Design review of a minibinder against a methyltransferase domain protein

A phenylalanine on one of the target's helices marks this site, which also takes in neighboring helices and the edge of a strand. The target is a methyltransferase domain protein from Pseudomonadota, and the binder is an 84-residue minibinder. Nothing here is measured: structures and binding effects alike are computational predictions.

Target sequence: MPFSQSSQLSSIVGFLEQFQPKSLLDVGIGMGQYGFLARTNLEHLHLFDIDGAQVQQRPREDWDVRIDGIEAFATYRTPVHDYVYNQIHWGNALDILPGLADKQYELVMAIDILEHFTTQEGLLFLEQLKRLASRGVLISTPKNFIHQEVEANPYENHRSLWTQTQLAEQGFSQILNNEESWIAIHPLDNA

Starting binder sequence: MSFNLKEAIENSSFLKALYKTISEKGEVFDFNTPNEKEREEFEELLSTKEGVVQLSAAVKIGSKTKEIAKETKINMWDFLGSIQ

Co-folded model of the target and the binder:
């Protein structure tokens, strides 16, 4: 199963816990790891009614945070996806994003997805992410080119490499420390 | 969905190890942590709705165990044993 690079995980979860979005779009969800981390770390024990060792899952209708996803490869779907996401749009992100409303989500995140576009496609992608967010956009992408061919899912192939300067030119000037990836935030006014 | 968390943990070597690690160290759970042997157990756990909910509960209750233990002066393993 394809997973996001784990070295950036603590920084991203820390950002989510500090940012506290009430609505989140997870673009390129893969197996749902970051959605799962968002669901559990934004809701905490609110997900459950607990009596000693007896645990009851609270109804989804009572949960505080909306988490939607976009994923091109529908065969990734598992019960993780059904648990985490309120809605998943299955298909190519560049086809789906234009149909979503301006400022529809407090946070839009795209973890390890930007490098799968050509540079020109990536610029269009980033503009859509910024349009959809009301409080901020979080992305991550490798600092170094990684050749990766996945026969079952061509969307896993890397097609572009981004520099800190290119990301800053696109409004992603806030960087979280990580040796292997740019973890970059585009803040928006009026959180 | 309702279940006994202590029983779920005791019946899964993966959840038991995970719960212990999170409750003792407070680390964020990482889907990539399982080694090759553990990965099959992990993937099987995620193959059902029940398994995903149990994972979610183990992670969140485990992450709060250090705080609970401090407030009650009770080791979390002793806590789980006392509620049988």

In the starting design, binder Phe31, Leu55 and Ser56 surround that phenylalanine, target Phe36. The binder's fourth helix runs past target Tyr83, Phe48 and His44, while its N-terminal backbone pairs with target Ala53, Val55 and Gln57. Each mutant is made from and compared with the best design so far, called the reference.

L5F changes a leucine in the binder's first helix that rests on target Val55 and shares a backbone hydrogen bond with target Ala53. The mutant shows improved predicted binding and becomes the reference. Phe5 keeps both contacts, and binder Lys6 now lies against Ala53. The larger ring probably covers the strand's nonpolar surface more fully.

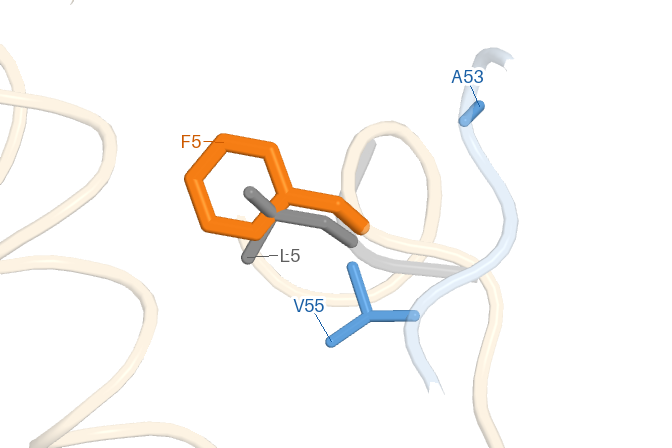
L5F beside target Ala53 and Val55, with the old side chain gray, the new one orange and target residues blue. These views use one predicted model apiece and draw its polar contacts as dashes; the text counts only contacts that most of the models share.

S56A removes a hydroxyl from the fourth helix, where the serine contacts target Phe36 and Tyr83 and hydrogen bonds to the latter. Against the reference, it is predicted to leave binding about the same, and it is not kept. Alanine still meets both rings, so the hydrogen bond seems dispensable in this design.

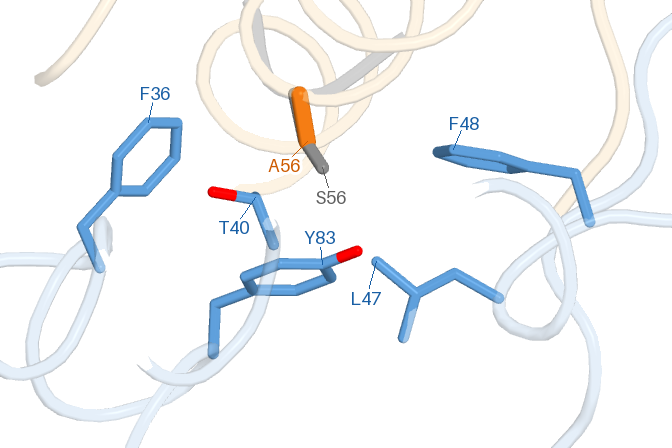
S56A among target Phe36, Thr40, Phe48 and Tyr83.

W77M replaces a fifth-helix tryptophan that has no consistent contact with the target. Its computed effect is to reduce binding sharply. Methionine finds no lasting partner either, and the binder shifts, gaining a contact with target Phe36 but losing others with Ala53, Leu45 and Gly52. Direct contacts at position 77 do not explain the loss.

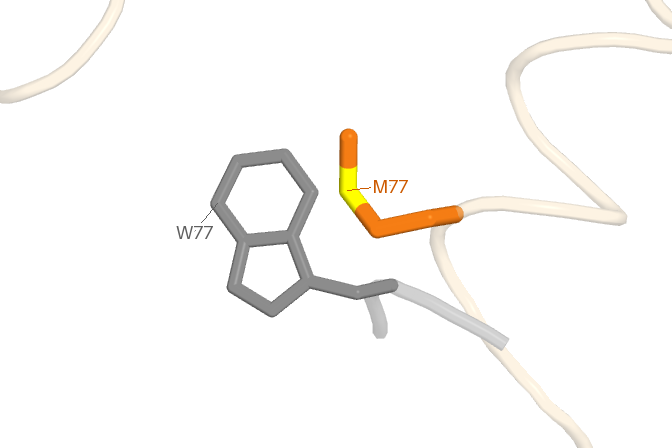
W77M, with the old binder laid onto the new pose and no target residue close enough to draw.

F31H alters a binder loop residue that lies against target Gln33, Phe36 and Val80, its backbone hydrogen bonded to Gln33. Of the two designs, the reference is by far the better predicted binder. The mutant cannot be placed reliably on the target. A smaller, more polar ring may be a poor match for this largely nonpolar patch.

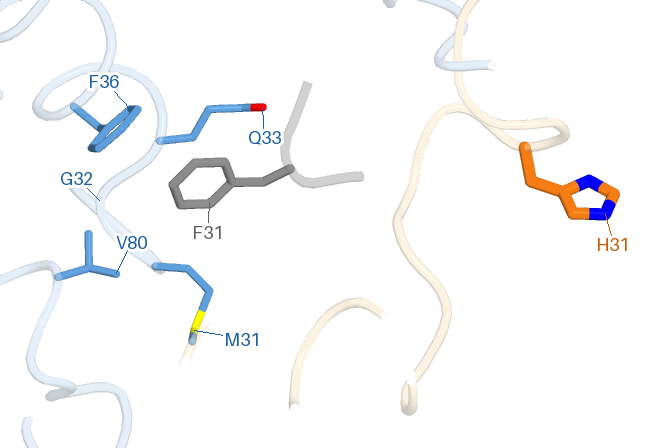
F31H laid onto the earlier design's pose, near target Gln33, Phe36 and Val80.

F31Y adds a hydroxyl to that same ring beside target Phe36 and Val80. This substitution strongly disfavors modelled binding. The binder moves, Tyr31 holds no stable contact, and binder Val28 leaves target Val13. Together with the histidine result, this suggests that the position tolerates added polarity badly.

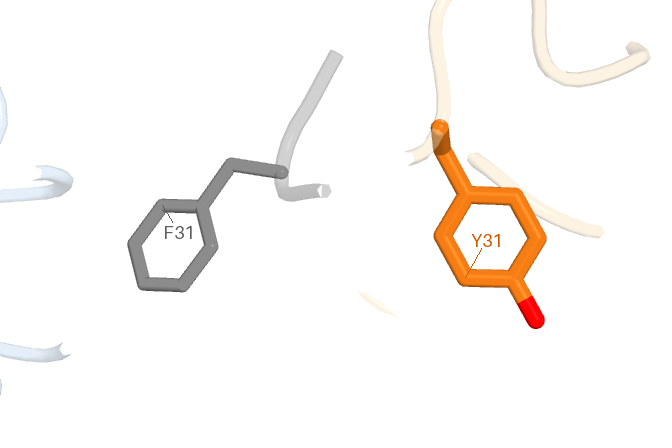
F31Y, with the old binder laid onto the new pose and no target residue within drawing distance.

L55I moves the branch point of a fourth-helix side chain that touches target Phe36. The mutant shows reduced predicted binding. Isoleucine still reaches Phe36, but hydrogen bonds are lost from binder Ser2 to target Val55 and from the binder's Phe31 backbone to target Gln33. Branching next to the backbone may disturb how the helix sits.

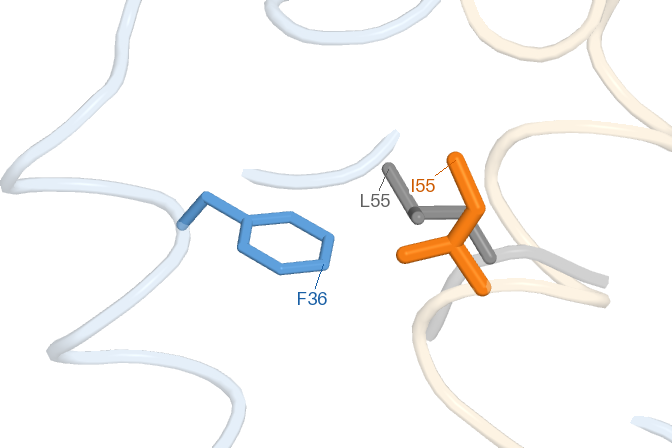
L55I next to target Phe36.

S56Q puts a longer polar side chain where serine meets target Phe36 and Tyr83. Against the reference, it is predicted to make a far poorer binder. The binder adopts a different pose, with Gln56 contacting target Leu37 and Thr40 and hydrogen bonding to the threonine. The space by the two rings is probably too tight for glutamine.

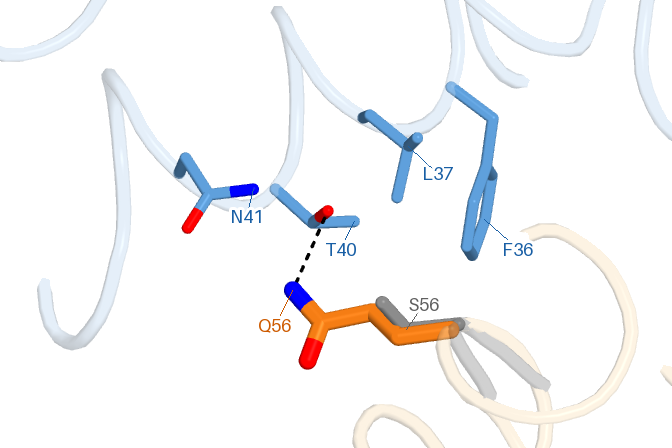
S56Q, with the old binder laid onto the new pose, near target Phe36, Leu37, Thr40 and Asn41.

L46T shortens a third-helix leucine that leans on target Val80. In the prediction, it basically leaves binding as it was, and the reference stays. Threonine keeps the Val80 contact, which may be all that is needed here, although binder Lys60 loses its hydrogen bond to target Asn41.

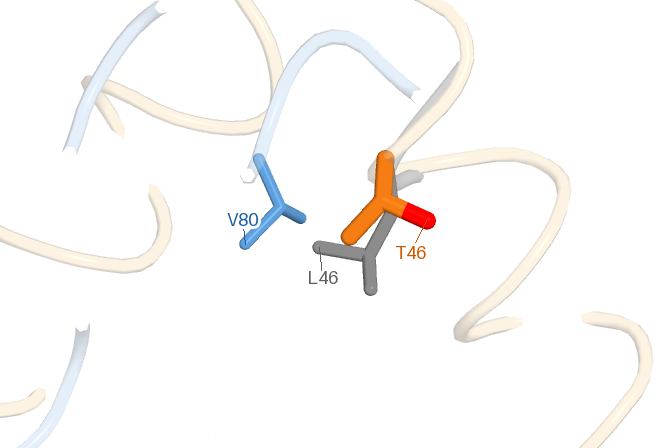
L46T next to target Val80.

K60L replaces a fourth-helix lysine that lies along target Thr40, His44 and Leu45 and hydrogen bonds to Asn41, His44 and the Thr40 backbone. Of the two designs, the better predicted binder is the mutant, so the reference now carries L5F and K60L.

Leu60 keeps the packing against Thr40 and His44 without the hydrogen bonds. The pose shifts: binder Ile61 reaches target Val55, the binder's Phe3 backbone bonds to target Gln54, and binder Lys49 approaches target Arg60. Meanwhile the loop bearing binder Phe31 gives up contacts with target Leu9, Val13 and Gln33. Leucine plausibly supplies the useful hydrocarbon part of lysine without the cost of partly burying a charge.

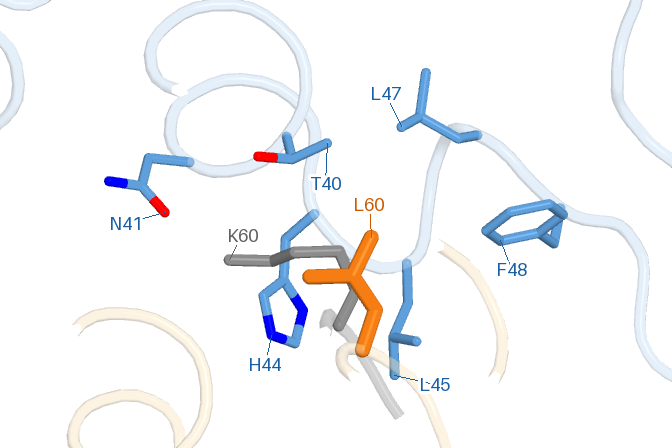
K60L among target Thr40, Asn41, His44, Leu45 and Phe48.

K49E reverses the charge of the fourth-helix lysine now close to the positive target Arg60. The substitution strongly disfavors computed binding. Glu49 does form a salt bridge with Arg60, which would ordinarily be expected to help, so the contacts leave this result unexplained.

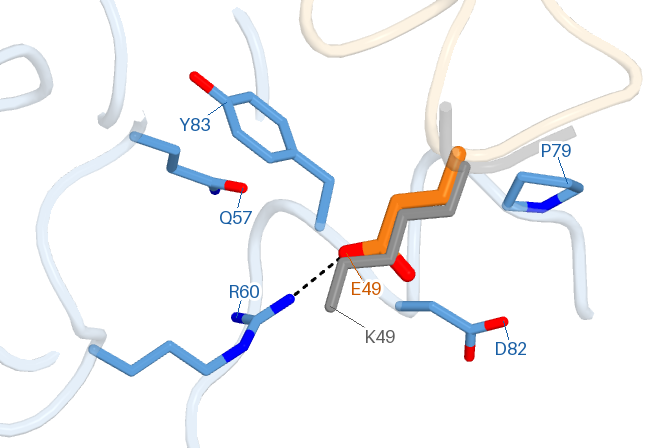
K49E near target Arg60, Pro79, Asp82 and Tyr83.

K49T instead swaps that lysine beside target Arg60 for a short, neutral residue. The mutant shows greatly reduced predicted binding. Thr49 only grazes target Pro79. Since both replacements fare badly, lysine may contribute something less direct, perhaps helix stability or a longer-range attraction to target Asp82.

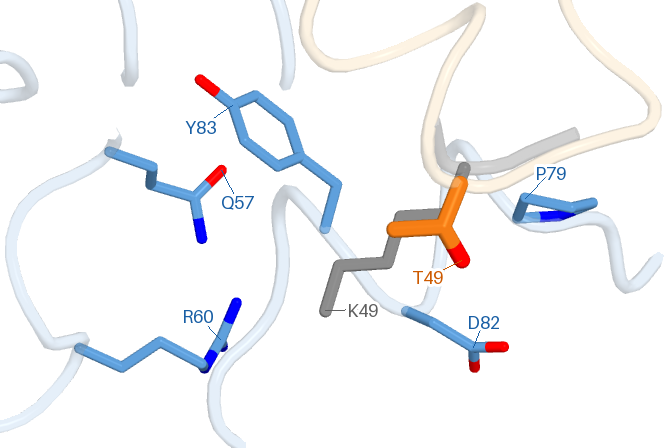
K49T near target Arg60, Pro79, Asp82 and Tyr83.

T48Y enlarges a loop threonine just before the fourth helix, in glancing contact with target Pro79. Against the reference, it is predicted to give a much poorer binder. No dependable pose emerges, so there are no new contacts to read. Threonine often caps the start of a helix, and tyrosine might disrupt such a role.

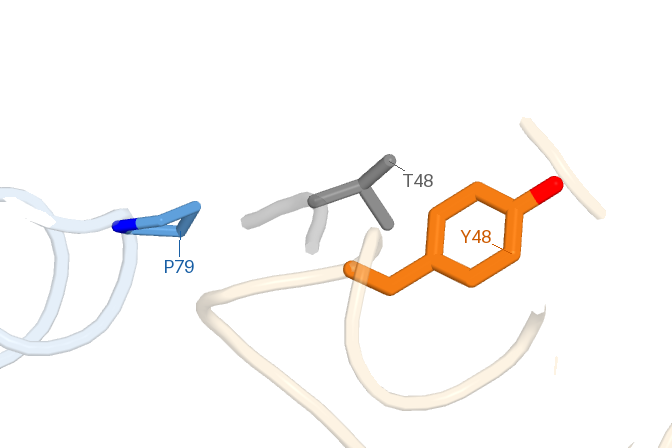
T48Y laid onto the earlier design's pose, near target Pro79.

D78E lengthens a fifth-helix aspartate that sits against target Ser6. It essentially leaves modelled binding where it was and is not carried forward. Glu78 keeps Ser6 and also reaches target Leu9, an addition that apparently counts for little.

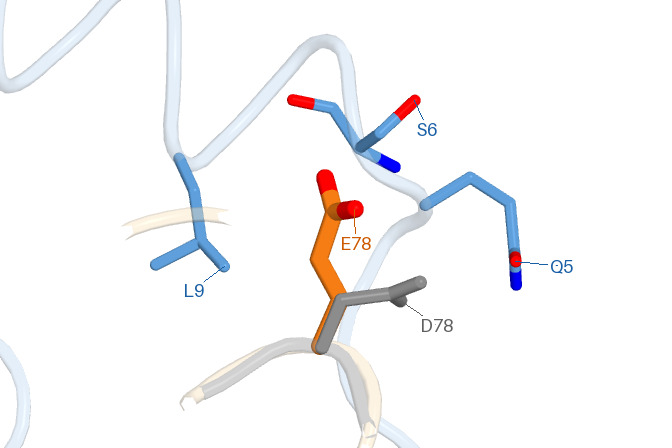
D78E beside target Gln5, Ser6 and Leu9.

D78I makes the same position by target Ser6 nonpolar. Neither design is clearly the better predicted binder, and the reference stands. Ile78 still touches Ser6, and binder Gln84 gains target Met31, while binder Ser56 loses its hold on target Phe36 and Tyr83. These changes may offset each other, and the charge at position 78 seems unnecessary.

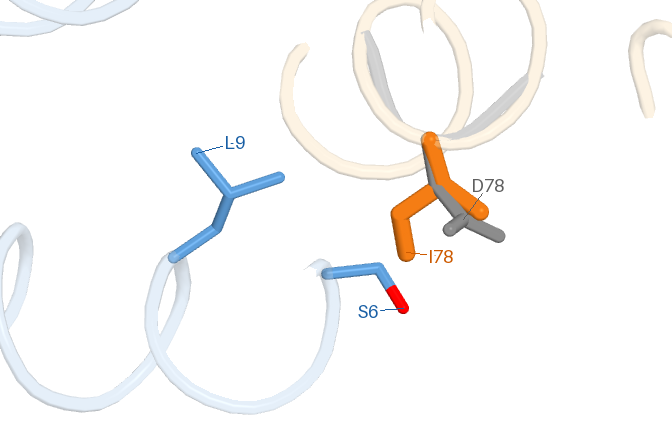
D78I beside target Ser6 and Leu9.

L60S places a small polar residue where leucine covers target Thr40 and His44. This substitution heavily disfavors predicted binding. In a shifted pose, Ser60 touches target His44 and Phe48, while binder Ile61 parts from target Val55 and binder Lys66 from His44. Taken with K60L, this suggests that the position rewards nonpolar bulk, beyond mere removal of charge.

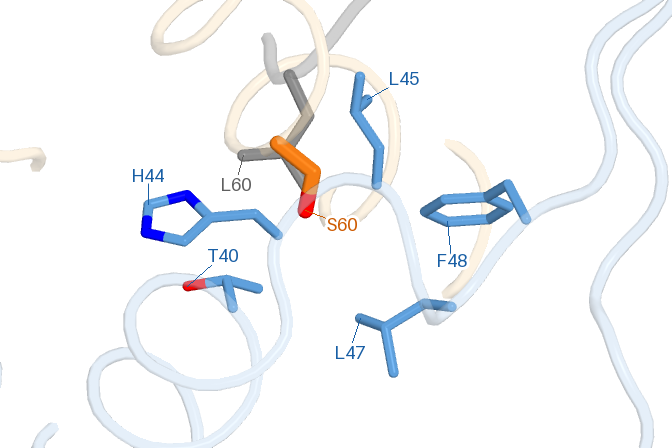
L60S among target Thr40, His44, Leu45 and Phe48.

L46V trims the third-helix leucine, which in this reference only brushes target Pro79. The mutant shows much weaker computed binding. Val46 settles on target Val80 and binder Asp30 and Phe31 engage target Gln33, but the shift costs binder Ser2 and Phe3 their hydrogen bonds to target Gln54. Similarly shaped threonine is tolerated before K60L, so the penalty may depend on the surrounding design.

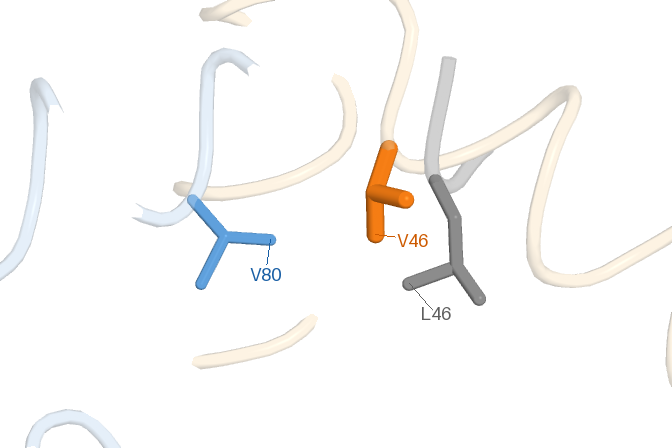
L46V next to target Val80.

S56A, now made alongside Leu60, again removes the hydroxyl of a serine that contacts target Phe36 and hydrogen bonds to target Tyr83. Against this reference, it is predicted to leave a far poorer binder. Ala56 touches target Phe36, Phe48 and Tyr83, but the pose shifts and binder Ile61 and Lys66 lose target Val55 and His44, respectively. The Tyr83 hydrogen bond may matter more once those of Lys60 are gone.

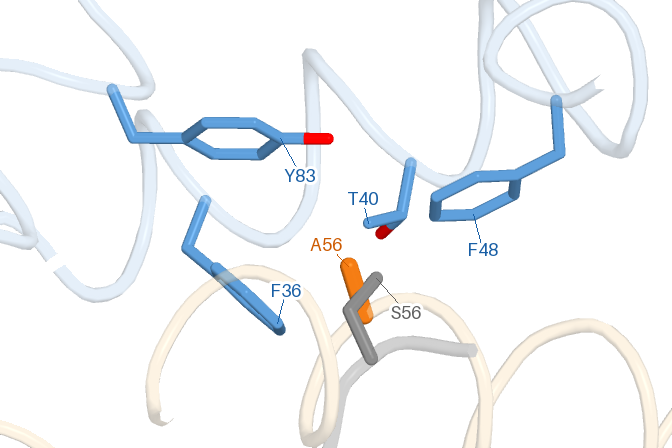
S56A among target Phe36, Thr40, Phe48 and Tyr83.

The best design overall carries L5F and K60L. It is predicted to bind far better than the starting design, and its interface is modelled with confidence.

Final binder sequence: MSFNFKEAIENSSFLKALYKTISEKGEVFDFNTPNEKEREEFEELLSTKEGVVQLSAAVLIGSKTKEIAKETKINMWDFLGSIQ

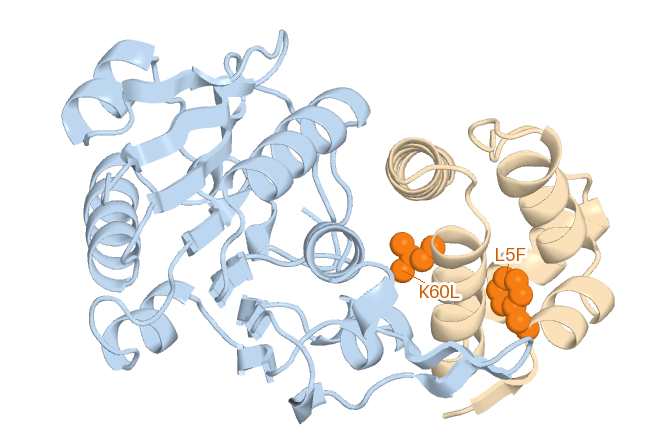
The whole final complex, with the target pale blue, the binder pale orange and the side chains from L5F and K60L as orange spheres.

The predictions favor a binder that pairs its N-terminal backbone with the target strand and sets phenylalanine at position 5 over target Val55. Along the fourth helix, they favor leucine at 60 against target Thr40 and His44, leucine over isoleucine at 55, and a small residue at 56. With Leu60 present, that residue is preferably serine, bonded to target Tyr83, a ring that binder Val52 and Val53 also contact.

They also favor keeping binder Phe31, Thr48, Lys49 and Trp77, even where contacts look sparse. In the final complex, Trp77 lies against target Phe3, Gln33, Phe36, Leu37 and Val80, and binder Lys70 on the same helix forms a salt bridge with target Glu17. Position 78 accepts either an acidic or a nonpolar side chain. The predictions argue against more polar rings at 31, glutamine at 56, serine at 60, valine at 46 alongside Leu60, and trading Lys49 for an acid to pair with target Arg60.